The binder, a nanobody, covers a face of strands and adjoining loops on a secretion system C-terminal sorting domain-containing protein from a Bacteroidales bacterium. The surface mixes nonpolar and aromatic side chains with charged ones. Every structure and outcome here is a computer prediction, and none comes from an experiment.

Target sequence: MKKLKSGSSTSKGSTNSKSDAEETNSNSATLEQNTPNPFTQKTEIRFFIPEAFSHAMIYIYNMRGMQIKSISIPEKGYGTITINGSDLQAGMYLYTLIVDGKEVDTKRMILTQ

Starting nanobody: QVQLVESGGGLVQAGGSLRLSCAASGRTSRAHFMGWFRQAPGKEREFVAVVVLRESTPDYAHSVKGRFTISRDNAKNTVYLQMNSLKPEDTAVYYCAVVGLVPIPQFKVYWGQGTQVTVSS

Residues are numbered sequentially along each chain, not by an antibody scheme. Each step mutates the baseline, the best design so far, which at first is the starting nanobody.

What happens when the binder receives H32S in CDR1 and F107Y in CDR3? His32 grazes the target's Glu103 and Thr106, while Phe107 rests on its Tyr61 and Leu94. Predicted binding is much weaker, and the pair is discarded. No reliable pose emerges. The added hydroxyl may be hard to bury beside a leucine, but the smaller residue at 32 could equally be responsible.

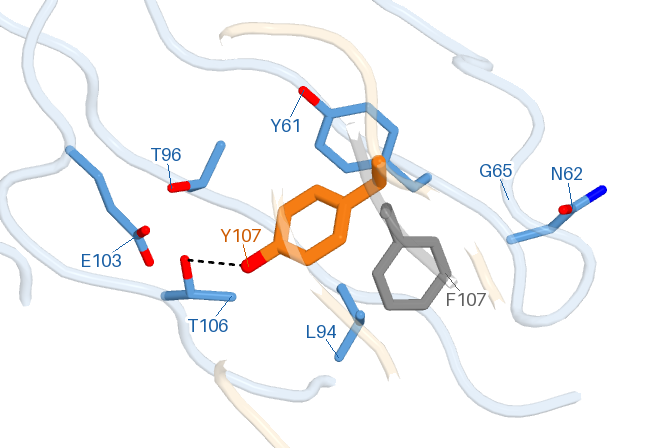
F107Y near target Tyr61, Leu94 and Thr106, with the old side chain gray, the new one orange and target residues blue. The close-ups each come from a single predicted structure, whose polar contacts are dashed; only those that persist from model to model count as bonds in the text.

How does the binder fare with V50E, which replaces a CDR2 valine lying against the target's Met92? It underperforms in silico, so Val50 stays. The variant cannot be placed on the target with confidence. A carboxylate pressed against methionine would probably give up its water and gain little in return.

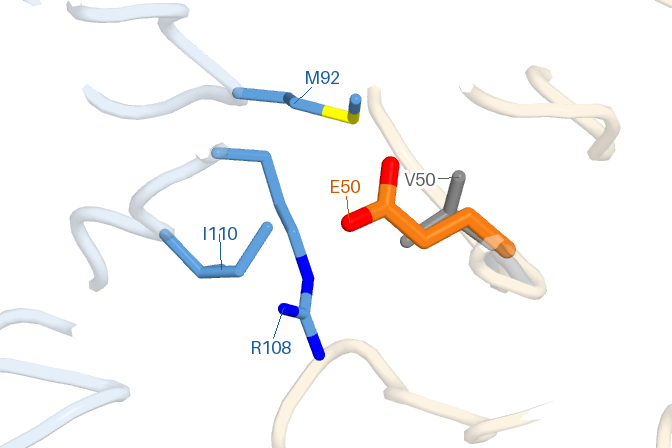
V50E laid onto the earlier design's pose, with target Met92, Arg108 and Ile110.

What comes of L101I, I104V and F107V together in CDR3? Leu101 touches the target's Glu103, Ile104 its Ile98 and Glu103, and Phe107 its Tyr61 and Leu94. Predicted binding is about the same, and the baseline stands. Ile101 adds target Thr106, Val104 keeps the isoleucine's partners, and Val107 holds Tyr61 but loses Leu94. The loop seems to tolerate these nonpolar swaps, though gains and losses may be cancelling.

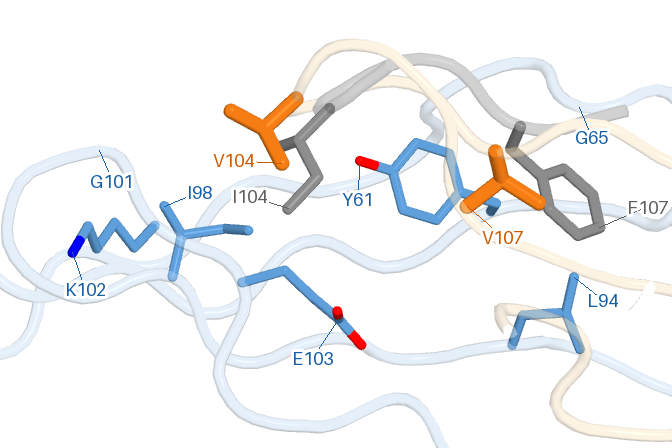
F107V and I104V with target Tyr61, Leu94, Ile98 and Glu103.

And F107L alone, replacing the binder's ring on target Tyr61 and Leu94? The variant ties with the baseline in silico and is not adopted. Leu107 keeps both partners and adds target Gly65. The binder's Leu101 also reaches target Tyr61 and Thr96, and its Pro105 backbone hydrogen-bonds to target Gln67. Position 107 apparently needs no aromatic ring, and additional contacts do not guarantee a gain.

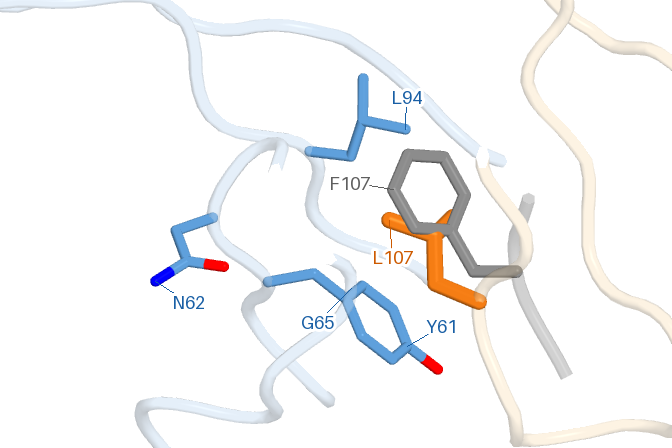
F107L with target Tyr61, Asn62, Gly65 and Leu94.

What does F33V do in CDR1, where Phe33 lies across the target's Met92, Leu94, Thr106, Lys107 and Arg108? Predicted binding becomes far weaker, and Phe33 is retained. The model finds no dependable arrangement for the complex. Valine is probably too short to span this patch, and since the mutation comes alone, the loss can be traced to position 33.

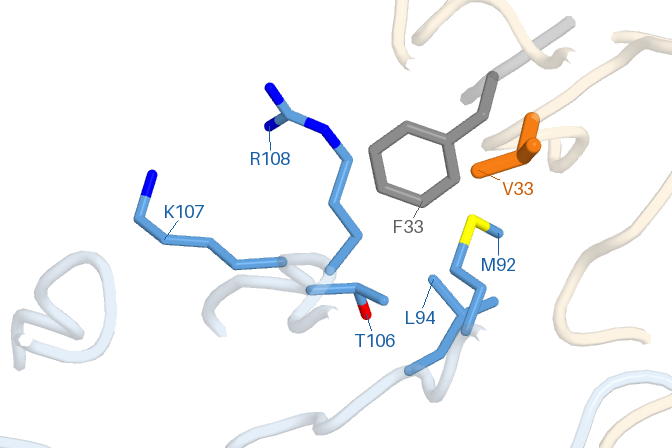
F33V with target Met92, Leu94, Thr106, Lys107 and Arg108.

What follows from L101G, which removes a CDR3 side chain touching the target's Glu103? This design outperforms in silico and becomes the baseline. Gly101 makes no lasting contact with the target, while the binder's Trp111 now meets target Met63. The contacts do not fully explain the gain. Glycine may let the loop settle more comfortably, or spare an acidic group a greasy neighbor.

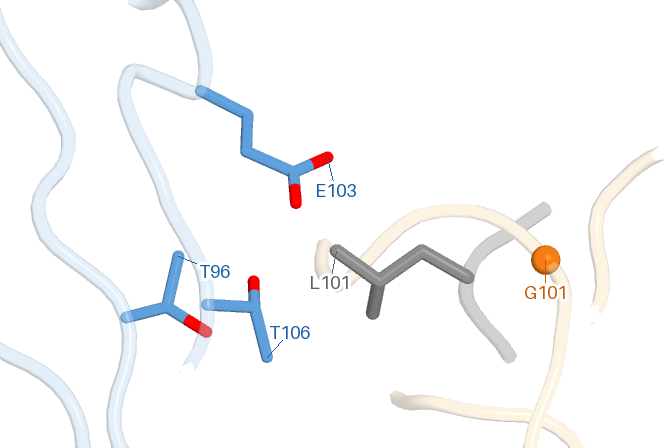
L101G with target Thr96, Glu103 and Thr106.

How do F33Y, V52N and I104P work out together? The binder's Phe33 covers the target patch around Met92 and Leu94, Val52 in CDR2 leans on target Arg108, and Ile104 touches target Ile98. The trio underperforms by a wide margin in silico and is dropped. No trustworthy pose remains to inspect. Added polarity at 33 or 52 could disturb packing, and proline could bend CDR3, but these effects cannot be separated.

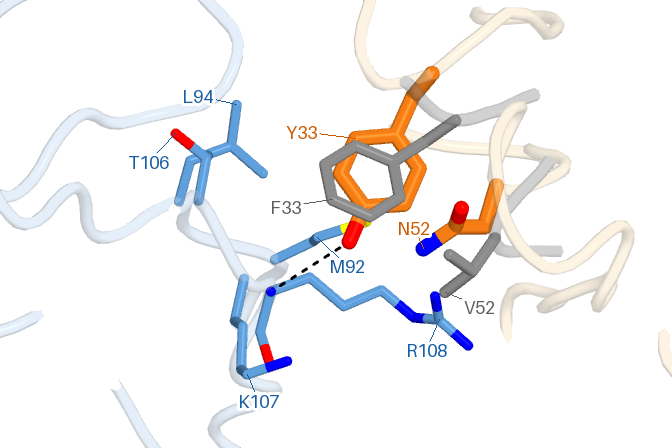
F33Y and V52N with target Met92, Leu94, Thr106 and Arg108.

What about D59T in CDR2 with P103K in CDR3? Asp59 forms a salt bridge with the target's Arg108 and touches its Ile110. Pro103 sits against target Tyr61, Thr96 and Glu103, with a backbone hydrogen bond to the tyrosine. Predicted binding is weaker, so neither mutation is kept. Thr59 still touches Ile110 but offers Arg108 only a hydrogen bond, and Lys103 finds no stable partner, despite the acid nearby. The binder's Phe107 gains packing against target Gly65 and loses Thr106. Either the lost charge pair or the lost proline contacts could account for the decline.

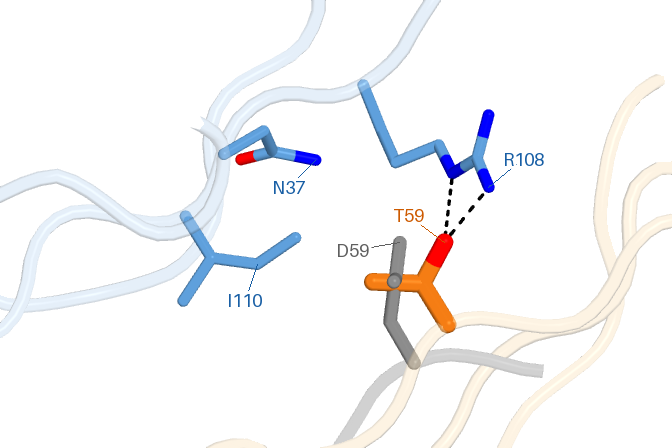
D59T with target Asn37, Arg108 and Ile110.

Suppose F33Y comes with D59Q instead, altering the binder's ring on the target's Met92 patch and its acid paired with target Arg108? Predicted binding is again much weaker, and the baseline is unchanged. The complex has no convincing pose. Tyrosine brings a hydroxyl to a partly nonpolar surface and glutamine cannot form a salt bridge, so both are plausible causes.

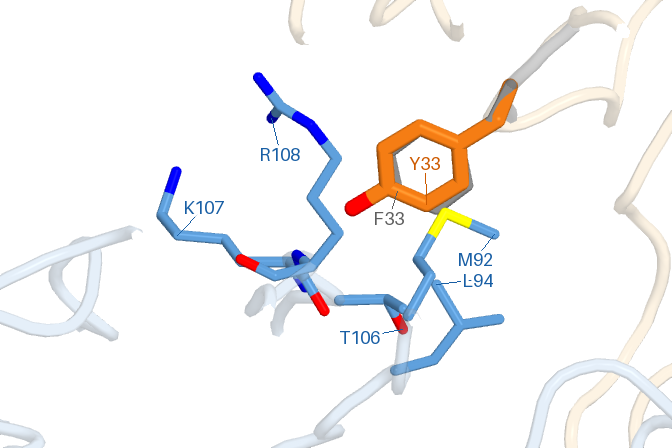
F33Y with target Met92, Leu94, Thr106, Lys107 and Arg108.

What is the effect of P103W alone, at the binder proline that meets target Tyr61, Thr96 and Glu103? The variant underperforms in silico and is set aside. Trp103 has no persistent contact with the target, although the binder's His32 now hydrogen-bonds to target Glu103 and packs against Thr106. The large ring probably does not fit where the compact proline sat.

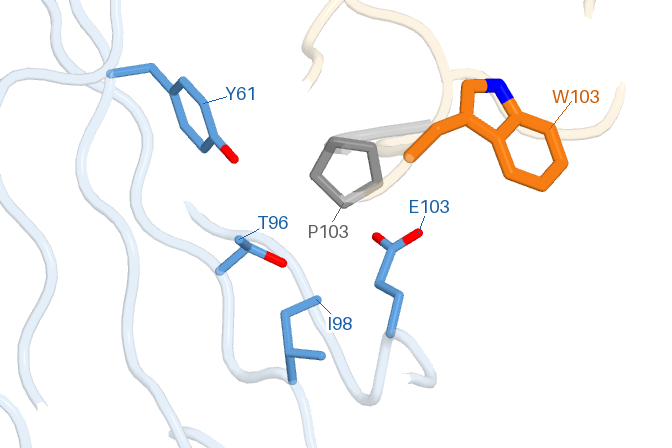
P103W with target Tyr61, Thr96, Ile98 and Glu103.

Where do F33W, V52I and I104V lead? The binder's Phe33 spans target Met92, Leu94 and Thr106 through Arg108, Val52 touches that arginine, and Ile104 touches target Ile98. Predicted binding is far weaker, and all three are rejected. No pose is predicted with confidence. Since Val104 appeared earlier without evident harm, crowding at 33 or 52 is the likelier explanation.

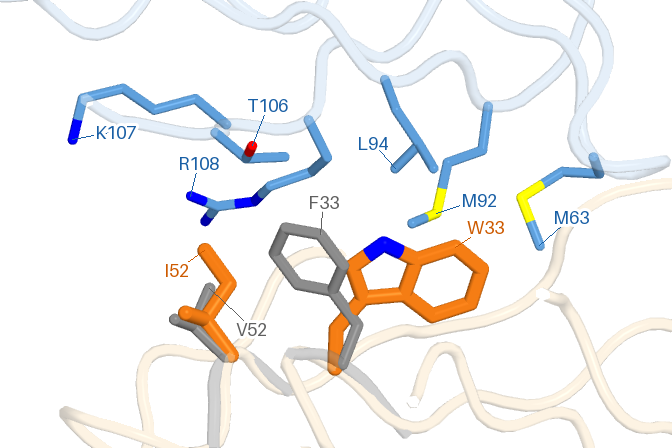
F33W and V52I laid onto the earlier design's pose, with target Met92, Leu94, Thr106 and Arg108.

How does H32K combine with F107M? The binder's His32 only brushes target Glu103 and Thr106. Its Phe107 now packs against target Tyr61, Leu94 and Thr106, and shares a backbone hydrogen bond with Gly65. Predicted binding is stronger, and both mutations enter the baseline. Lys32 forms a salt bridge with Glu103 and rests on Thr106. Met107 preserves the ring's contacts and also packs against Gly65, while the binder's Pro105 backbone bonds to target Gln67. The charge pair and the pliable methionine may each help, but neither is tested alone.

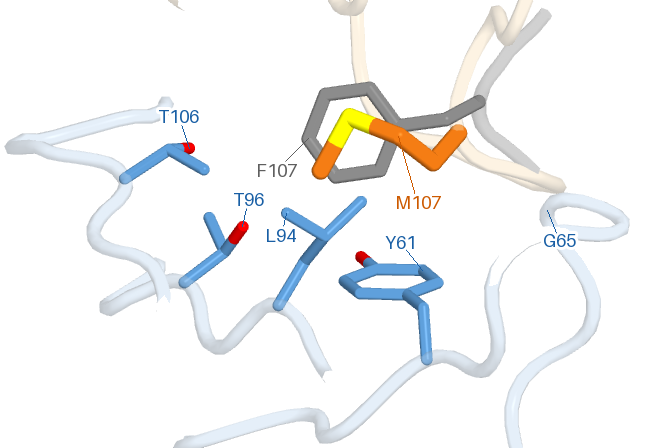
F107M with target Tyr61, Gly65, Leu94 and Thr106.

What results from A97R and P103L, at opposite ends of the stretch leading into the binder's CDR3 loop? Ala97 grazes the target's Met63, while Pro103 touches its Thr96 and Glu103 and bonds through the backbone to its Tyr61. In silico the pair underperforms heavily, so it goes no further. The pose is too uncertain to read. A long, charged arginine may not fit beside Met63, and leucine may be too bulky at 103.

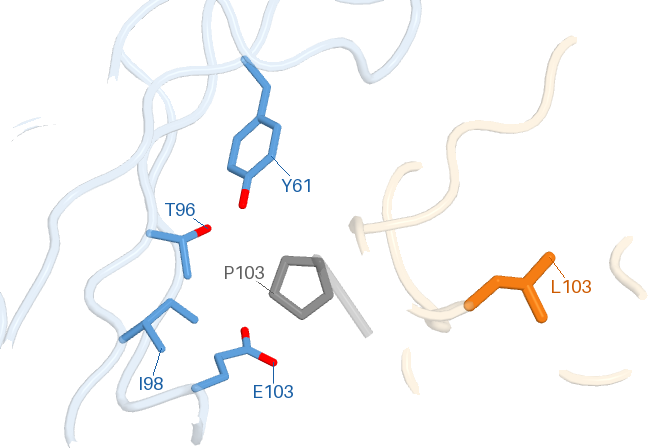
P103L laid onto the earlier design's pose, with target Tyr61, Thr96, Ile98 and Glu103.

How does the binder respond to K32R, F33L and P103A? Lys32 pairs with target Glu103, Phe33 covers the target patch around Met92 and Leu94, and Pro103 meets target Tyr61, Thr96 and Glu103. Predicted binding is much weaker, and the baseline holds. Arg32 keeps the salt bridge, but Leu33 only skims Met92, Leu94 and Arg108, and Ala103 loses steady contact. The binder's framework also slips, with Phe37 leaving target Met92 and Phe47 leaving target Ile110. New salt bridges, from binder Arg54 to target Asp105 and binder Glu55 to target Lys107, do not compensate. Losing the ring at 33 is a likely contributor, given the earlier valine result.

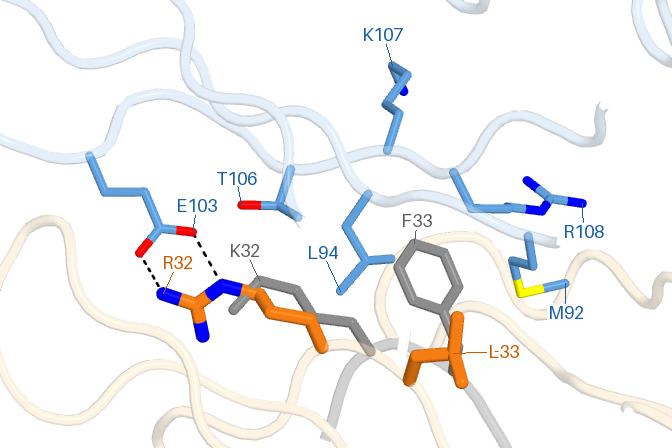
F33L and K32R with target Met92, Leu94, Glu103, Thr106 and Arg108.

What do P103S, I104H and M107V do to CDR3? Pro103 contacts the target's Tyr61, Thr96 and Glu103, Ile104 its Tyr59 and Ile98, and Met107 its Tyr61, Gly65, Leu94 and Thr106. The variant outperforms in silico, and all three mutations are carried forward. His104 keeps the isoleucine's partners and adds a hydrogen bond to Tyr61. Ser103 merely brushes Glu103, and Val107 retains only Tyr61 and Gly65. The binder's Val102 now packs against target Thr96 and Thr106, and its Asp59 bonds to target Asn37, while its Pro105 loses the bond to target Gln67. The loop seems to resettle, with Val102 and His104 taking over some of the proline's role, though no single mutation can claim the gain.

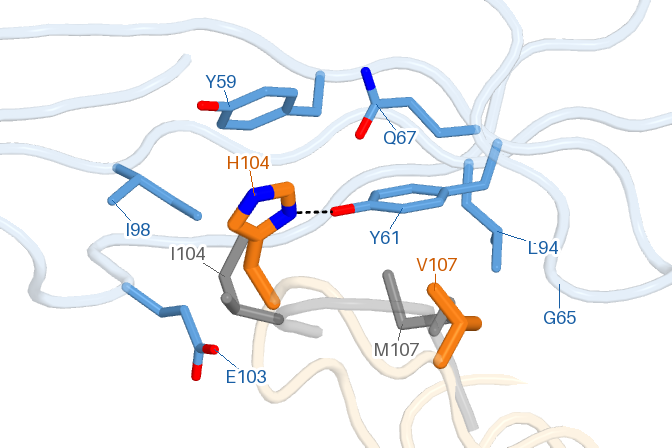
M107V and I104H with target Tyr59, Tyr61, Gly65 and Ile98.

What happens with K32Y, D59E and H104L? In this baseline, Lys32 only packs against the target's Thr106. Asp59 engages target Asn37, Arg108 and Ile110, and His104 touches target Tyr59 and Ile98 while bonding to Tyr61. Predicted binding is far weaker, and the mutations are not retained. Tyr32 hydrogen-bonds to target Glu103 and touches Asp105 and Thr106, but Glu59 keeps only the Arg108 salt bridge and Leu104 only Tyr59. The binder's Phe33, Val52 and Val99 also lose target Met92, Arg108 and Met63, respectively. The larger residues at 32 and 59 may shift the binder, and leucine cannot supply the histidine's hydrogen bond.

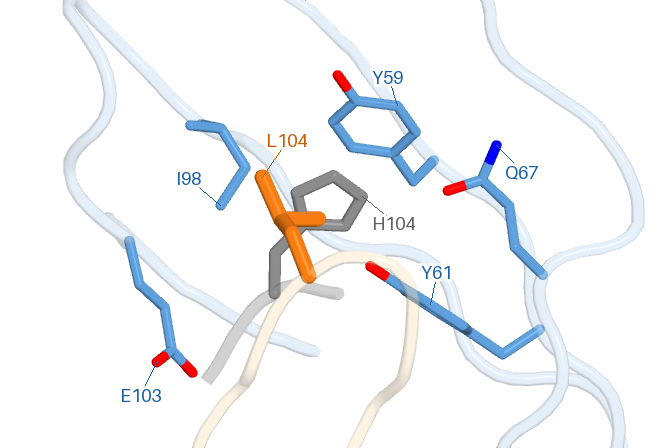
H104L with target Tyr59, Tyr61 and Ile98.

The best design overall carries H32K, L101G, P103S, I104H and F107V. It outperforms the starting nanobody by a large margin in silico, and its interface is modelled with confidence.

Final nanobody: QVQLVESGGGLVQAGGSLRLSCAASGRTSRAKFMGWFRQAPGKEREFVAVVVLRESTPDYAHSVKGRFTISRDNAKNTVYLQMNSLKPEDTAVYYCAVVGGVSHPQVKVYWGQGTQVTVSS

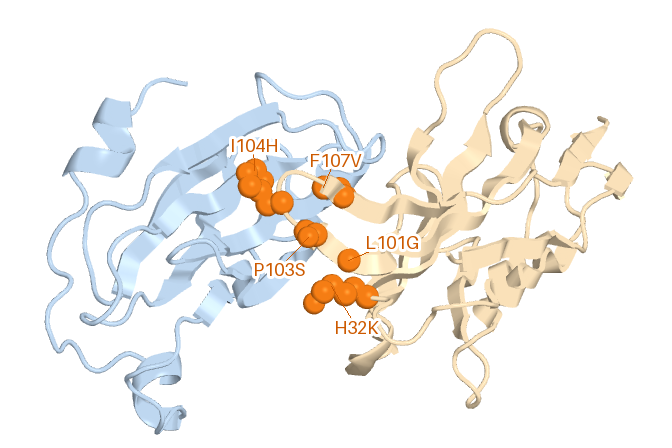
The whole final complex, with the target pale blue, the binder pale orange and side chains that differ from the start as orange spheres.

The predictions favor a binder that covers the target's Met92, Leu94 and Met63 with well-fitted nonpolar side chains. Phenylalanine at binder position 33 has the clearest support: valine alone is very costly, and every combination with leucine, tyrosine or tryptophan there also fares badly. Binder Val50 and framework Phe47 share Met92, while Val99, Val109 and framework Phe37 cover Met63, though of these only Val50 is tested. Beside this core, the favored design keeps Val52 against target Arg108 and Asp59 paired with it, although replacements for both appear only in combinations.

CDR3 allows more freedom. The predictions favor glycine at binder position 101 and accept several nonpolar residues at 107, against target Tyr61. Position 103 suits proline or, with accompanying changes, serine, and histidine at 104 offers both packing and a hydrogen bond to Tyr61. Lysine at 32 belongs to a favored pair, but its salt bridge to target Glu103 does not persist in the final design. The changes to avoid are an acid at 50, bulk at 103, and any trade of the packing around Phe33 for extra polar contacts at the rim.